Mutating a nanobody against a bacterial carrier domain

The target was a bacterial carrier domain-containing protein, or possibly one domain of it, and the binder was a 119-residue nanobody (VHH).

Target sequence: MTIQEIERTLIQGIGAITNQDEAAIGPETPFPDLGIDSLGFVEILVFIEKTFKLPLIASDLTRKDFETIRSLAAFISRRV

Starting nanobody: QVQLQESGGGLVQSGGSLRLSCAASRNISDFVEFGWYRQAPGNQRELVASIIMDFIINYVDSVKGRFTISRDIAENTVYLQMNSLNPEDTAVYYCKGILLVGGGSVEYWGKGTQVTVSS

Predicted starting complex, target first:
Amino acid sequence: MTIQEIERTLIQGIGAITNQDEAAIGPETPFPDLGIDSLGFVEILVFIEKTFKLPLIASDLTRKDFETIRSLAAFISRRV
Amino acid sequence: QVQLQESGGGLVQSGGSLRLSCAASRNISDFVEFGWYRQAPGNQRELVASIIMDFIINYVDSVKGRFTISRDIAENTVYLQMNSLNPEDTAVYYCKGILLVGGGSVEYWGKGTQVTVSS
């Protein structure tokens, strides 16, 4: 998958999990601005693991990878 | 079988401090999230603090600046440092852990530890 395809997939999934309009979510939207609570974060992690077949536990995922959807997509693209 | 066990509760005077510990029967780095919840008599259990992947940390507003959740991988223990305690913090405190399994998640709870804050 291209990084652009990963970004679109993340935007769609995050929009569905948070009940937000996909048009209001961009690749450079800061994650804190998405208003995601603890339950929402767990759902996003489950979504990523299932959609990209990517185990996240014991991964080298860091806070910097969660700054924006673009940074998260870059993390995913290097491992799929 | 996953087990969580809280400790460190007790009786403390208002303004005092306690540190709660949550020990797990498996490596705490295997969990995606830990949380501390509390329940006072006659009330529903409420979230106090959570930590996701060691870097996403949330607190309920009433404990911000007073409580700190942390993980210690070397001790295999999750902590809740509680400072500036007041009688409204009196409750049973529960540890929760979440594992990701097969495209879903499973949550585990400890049995709780009593915290009593006297005026």

The site comprised the target's helical stretch from S38 to K50, the adjoining loop at I36 and D37, and a run of loops and short helices from L56 to F66. The nanobody met it with all three CDR loops. Numbering is sequential along each chain, rather than by an antibody scheme. All structures and changes in binding were computed, and none was measured. Mutations always refer to the nanobody, and each variant was built on and compared with the baseline, the best design up to that point.

1. The variant G104→R was predicted to bind more weakly than the starting design. This CDR3 glycine had only grazed the target's V46, and with arginine the model could not place the nanobody reliably. The loop may have needed glycine's flexibility or small size.

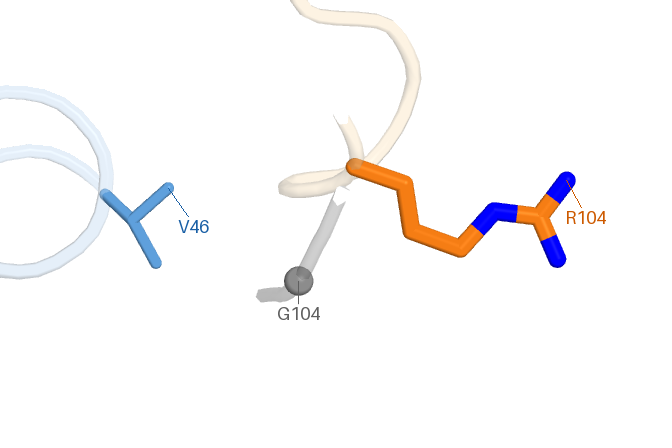
G104→R beside the target's V46, with the old side chain in gray, the new one in orange and target residues in blue. The close-ups each come from a single predicted structure, whose polar contacts are dashed; the text counts only contacts that most of the models share.

2. Introducing F31→R/F55→R/S105→N lowered predicted binding and left no dependable pose. The binder's F31 and S105 had been peripheral, whereas F55 in CDR2 had lain against the target's T62, R63 and F66, with a backbone hydrogen bond to R63. Replacing that ring with a positive charge near R63 was a plausible cause, though the mutations were not separated.

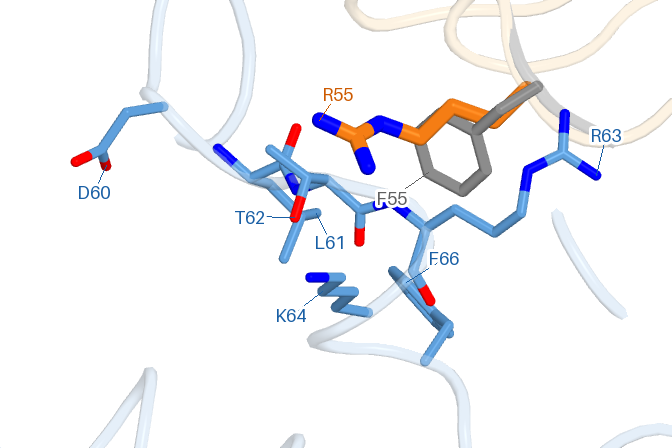
F55→R, laid onto the earlier design's pose, with target residues including T62, R63 and F66.

3. For M53→L/I56→F/N58→R, all in CDR2, predicted affinity improved, and the variant became the baseline. The pose shifted. M53 had touched the target's L45 and L61, while leucine sat against F41, A58 and L61. The new F56 kept isoleucine's contact with the target's F41 and added F66, and R58 only brushed D37 and S38. In CDR3, L100 reached the target's L56 and the G103 backbone hydrogen-bonded to E49, although V32 in CDR1 left I57. A better fit around the target's aromatic rings seemed likely, but no single mutation could take the credit.

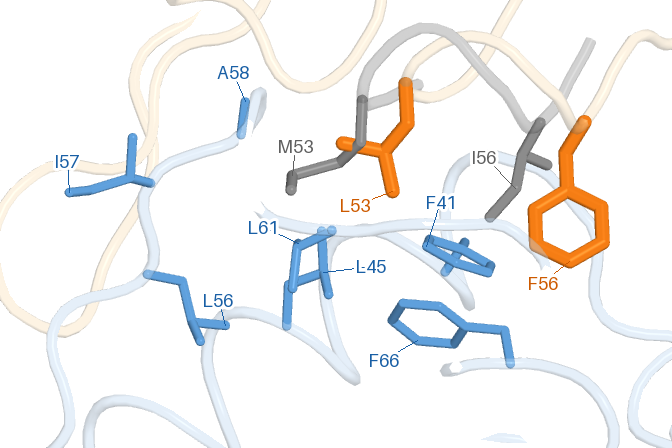
M53→L and I56→F with target residues including F41, L45, A58, L61 and F66.

4. With L100→Q, the nanobody was expected to be a far looser partner. The leucine had rested on the target's L45, E49 and L56, and glutamine gave no credible docking. A polar amide was probably a poor match for this largely nonpolar patch.

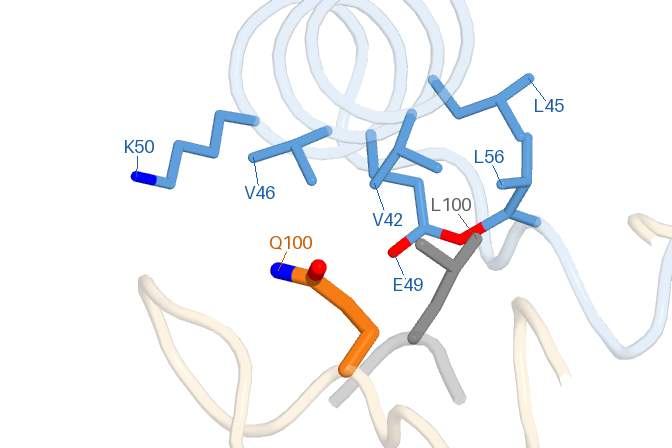
L100→Q with target residues including L45, E49 and L56.

5. G104→P gave a much worse binder in the prediction. The glycine had made only glancing contact with the target's V46 and E49, yet no settled pose remained. Proline restricts the backbone and may have distorted the loop next to G103 and its hydrogen bond.

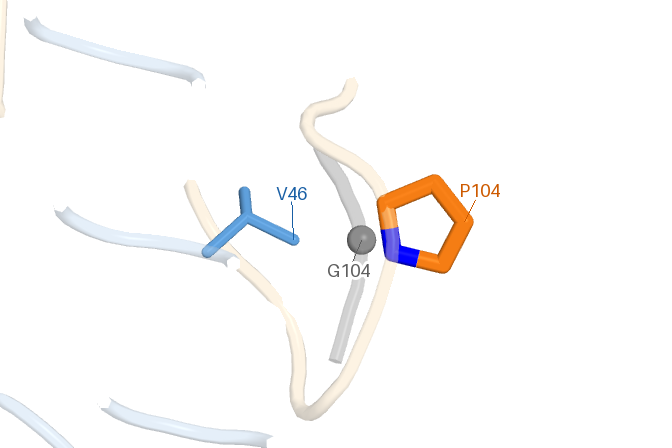
G104→P, laid onto the earlier design's pose, beside the target's V46.

6. The variant F31→Y was predicted to bind about as strongly as the baseline. Either ring merely skimmed the target's A58, so the hydroxyl presumably had little to engage. The binder's L100 lost contact with the target's L56 at no evident cost, and F31 was retained.

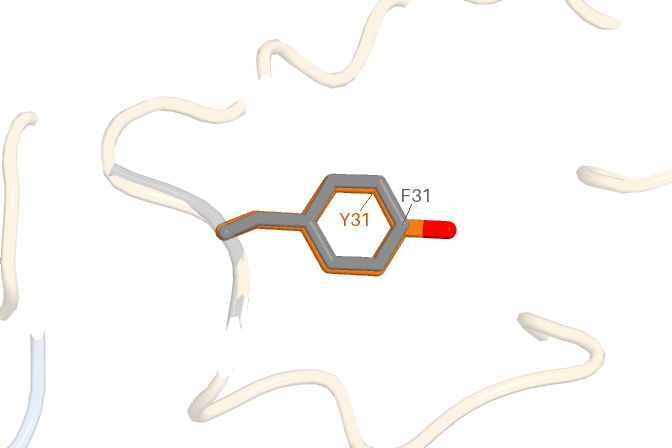
F31→Y, with no target residue close enough to be drawn.

7. Introducing L53→S sharply lowered predicted binding. Leucine had nestled among the target's F41, A58 and L61, and with serine the complex could not be modelled with confidence. A small polar side chain probably left that hydrophobic space unfilled.

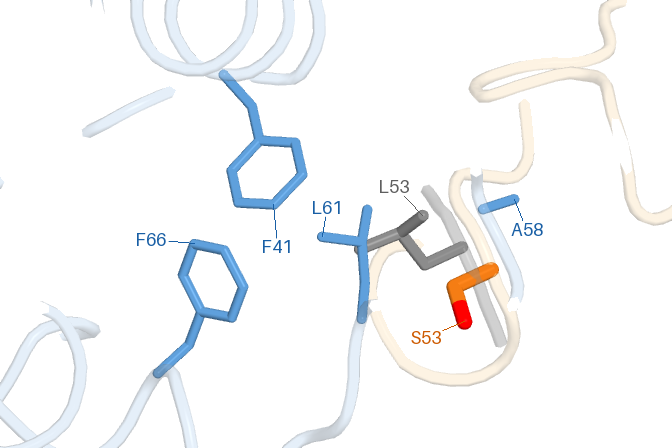
L53→S with the target's F41, A58, L61 and F66.

8. For S29→T, predicted affinity stayed close to the baseline. Both residues lay at the rim, just brushing the target's A58 and S59. The binder's V32 picked up a contact with A58 without clear benefit, and the mutation was not kept.

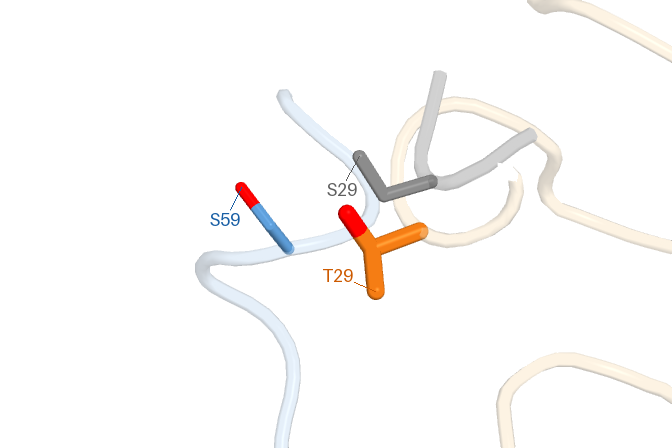
S29→T beside the target's S59.

9. With V32→Y/G103→I/G104→Y, the nanobody was expected to hold the target far more loosely. V32 had leaned on the target's L45, G103 had hydrogen-bonded to E49, and G104 had lain near V46 and E49. No trustworthy pose emerged. Crowding by the larger side chains was a reasonable guess, but the blame could not be apportioned.

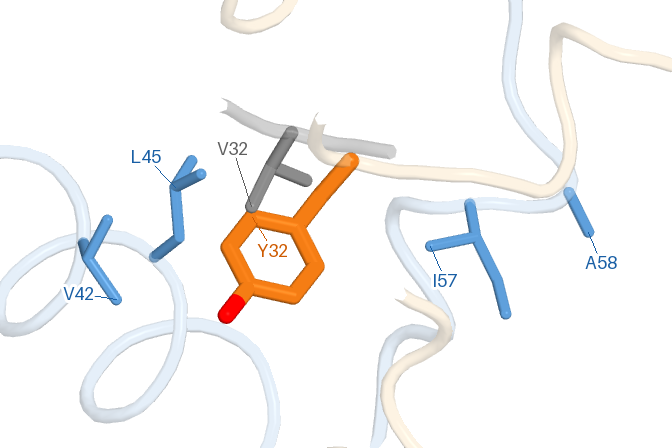
V32→Y with the target's V42, L45, I57 and A58.

10. L53→F/F56→W/R58→L gave a worse binder in the model. F53 touched the target's L45 and L61 but gave up leucine's F41 and A58. W56 extended to the target's F31 and P32 while keeping F41 and F66, and L58 settled more firmly against D37 and S38. Meanwhile the binder's I52 lost S38, and L100 lost L45 and L56. The added bulk in CDR2 apparently bought local contacts at the expense of the overall fit.

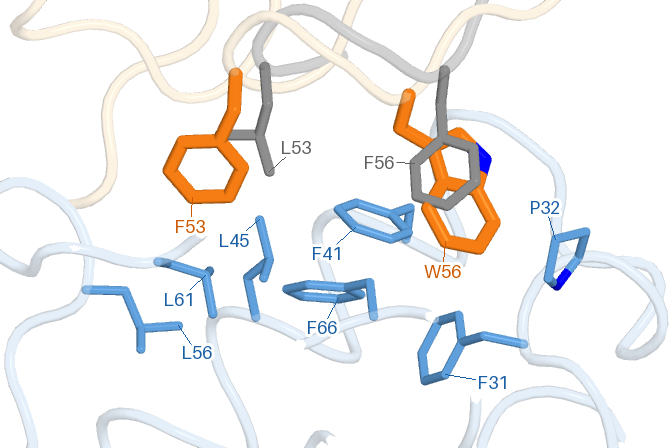
L53→F and F56→W with target residues including F31, P32, F41, L45, L61 and F66.

11. The variant V32→G was predicted to bind far more weakly than the baseline. Valine had covered the target's L45, and without it the binding mode became uncertain. Glycine removed a nonpolar side chain and may also have loosened CDR1.

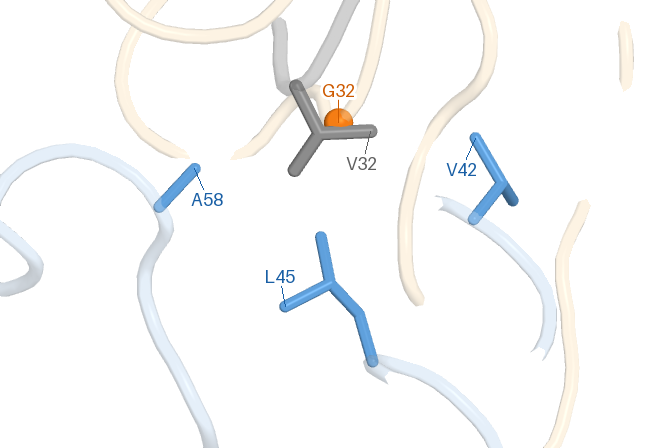
V32→G with the target's V42, L45 and A58.

12. Introducing F55→I greatly lowered predicted binding. Isoleucine kept the target's T62 and R63, including the backbone hydrogen bond, but exchanged F66 for L61. The binder's L53 also came away from A58 and L61, and L100 from L56. Hydrophobicity alone was evidently insufficient, and the ring probably both reached F66 and helped seat its neighbours.

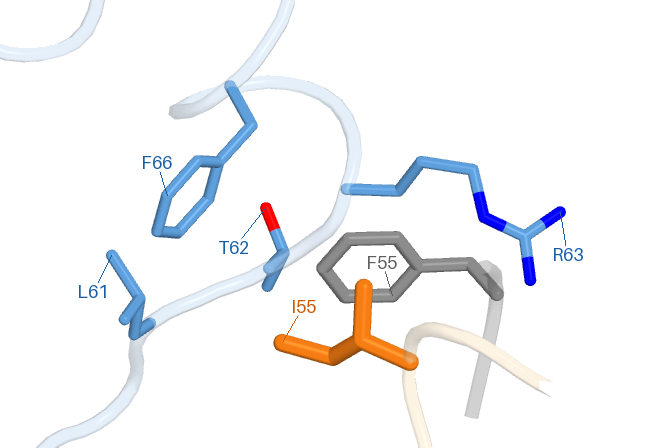
F55→I with the target's L61, T62, R63 and F66.

13. For I52→V, predicted affinity improved greatly, making this the new baseline. Valine met the same target residues as isoleucine, S38 and F41, and the binder's S50 gained a hydrogen bond to S38. Removing one carbon may have let CDR2 sit closer, forming that bond without sacrificing packing.

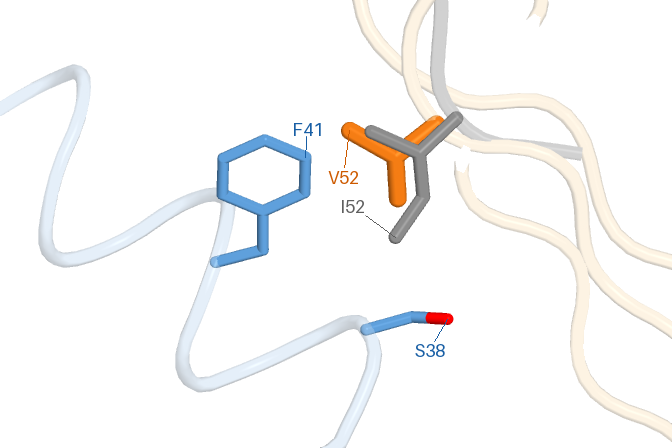
I52→V with the target's S38 and F41.

14. With E33→F, the nanobody was expected to be a tighter partner, and the mutation was carried forward. This CDR1 glutamate had touched only the target's V42, whereas phenylalanine spread across S38, L39 and V42. An uncharged ring presumably suited the exposed leucine and valine better than a carboxylate did.

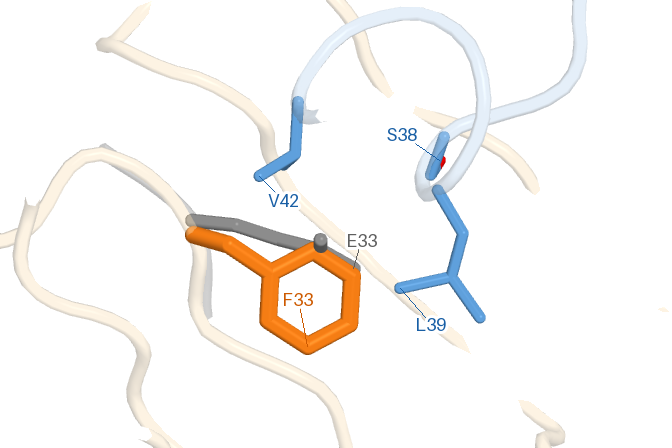
E33→F with the target's S38, L39 and V42.

15. L100→I gave a weaker binder in the prediction. Isoleucine kept the target's L45 and E49 but traded L56 for V46, while the binder's L53 gained L45. Since the L56 contact had vanished harmlessly with F31→Y, the contacts did not fully explain the decline. Branching nearer the backbone may have fitted less well.

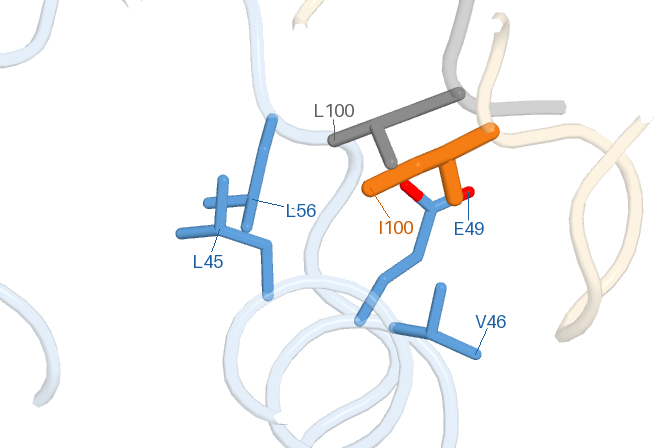
L100→I with the target's L45, V46, E49 and L56.

16. The variant S50→H/F56→I/G104→P was predicted to bind far more weakly than the baseline. H50 preserved the hydrogen bond to the target's S38 and added packing against S38 and L39. F56 had by then spanned the target's I36, D37, S38 and F41, but isoleucine reached only the last two, and P104 made no lasting contact. The binder's V32 lost V42, F33 lost S38 and V52 lost F41, although L53 gained L45. Proline had been very damaging alone on an earlier baseline, so the other mutations could not be judged individually.

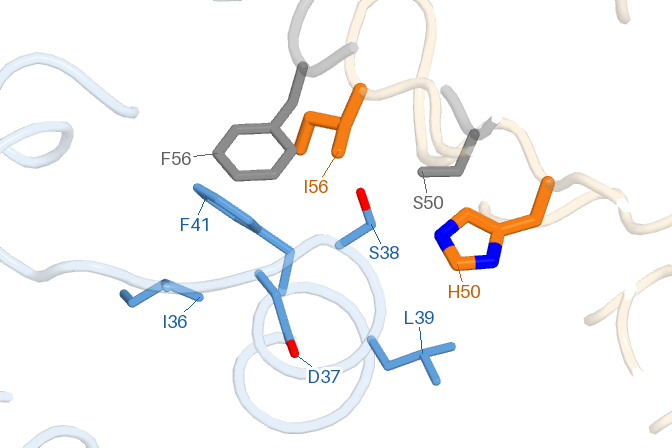
F56→I and S50→H with the target's I36, D37, S38, L39 and F41.

17. Introducing S29→I left predicted binding essentially intact. Isoleucine made real contact with the target's S59, where serine had only grazed A58 and S59. As with threonine, extra surface at this edge seemed to matter little, and serine stayed.

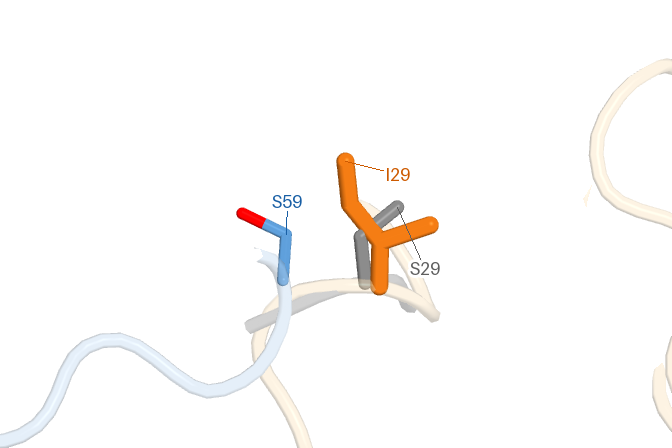
S29→I beside the target's S59.

18. For L53→N/F55→E/L100→F, predicted affinity fell far below the baseline, and no reliable pose was found. The binder's L53 and F55 had shared the target's F41 and F66, and L100 had covered L45, E49 and L56. An amide and a charge probably suited the aromatic patch poorly, while the ring at 100 could not be assessed separately.

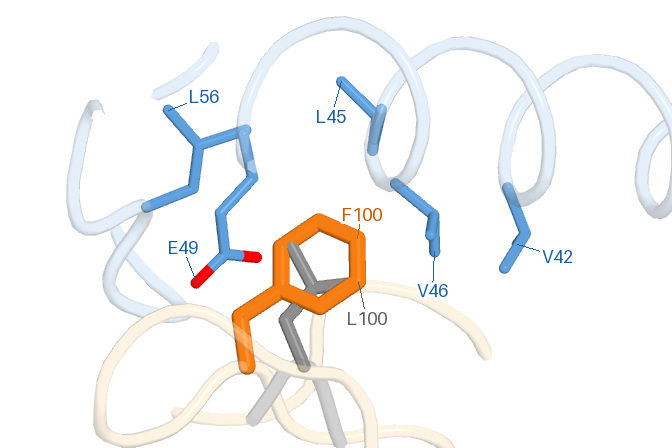
L100→F with target residues including L45, E49 and L56.

The best design was variant 14, carrying E33→F/I52→V/M53→L/I56→F/N58→R. It was predicted to bind far better than the starting nanobody, with a confidently modelled interface.

Final sequence: QVQLQESGGGLVQSGGSLRLSCAASRNISDFVFFGWYRQAPGNQRELVASIVLDFFIRYVDSVKGRFTISRDIAENTVYLQMNSLNPEDTAVYYCKGILLVGGGSVEYWGKGTQVTVSS

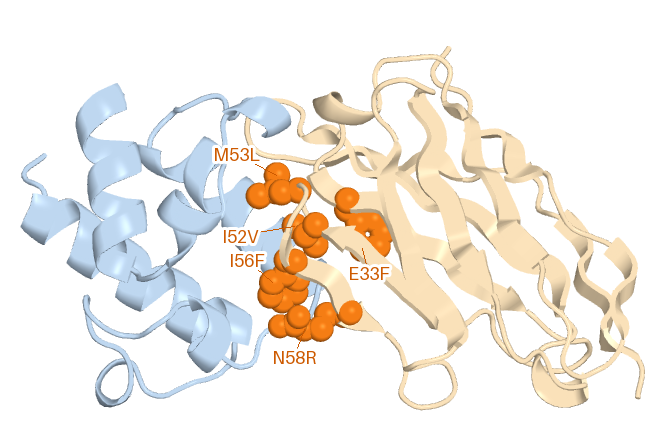
The final complex, with the target in pale blue, the nanobody in pale orange and the side chains that differ from the start as orange spheres.

Overall, the predictions favored closely fitted nonpolar side chains around the target's F41. In the binder's CDR2, that meant valine at 52, leucine at 53 toward A58, L61 and F66, and phenylalanine at 55 toward T62, R63 and F66. Phenylalanine at 56 covered the target's I36 to S38, though it was never tested alone. The binder's V32, F33, I98 and L100 covered the helix face bearing L39, V42 and L45. Hydrogen bonds ran from the binder's S50 to the target's S38, and from the backbones of G102 and G103 to E49.

The predictions disfavored polar replacements at binder positions 53 and 100, isoleucine at 55 or 100, stripping the side chain from 32, replacing G104, and enlarging 53 and 56 together alongside R58→L. Rim positions 29 and 31 tolerated the single mutations tried but offered no gain. What the models rewarded was a hydrophobic side chain of the right shape for each spot, even when that meant a smaller one.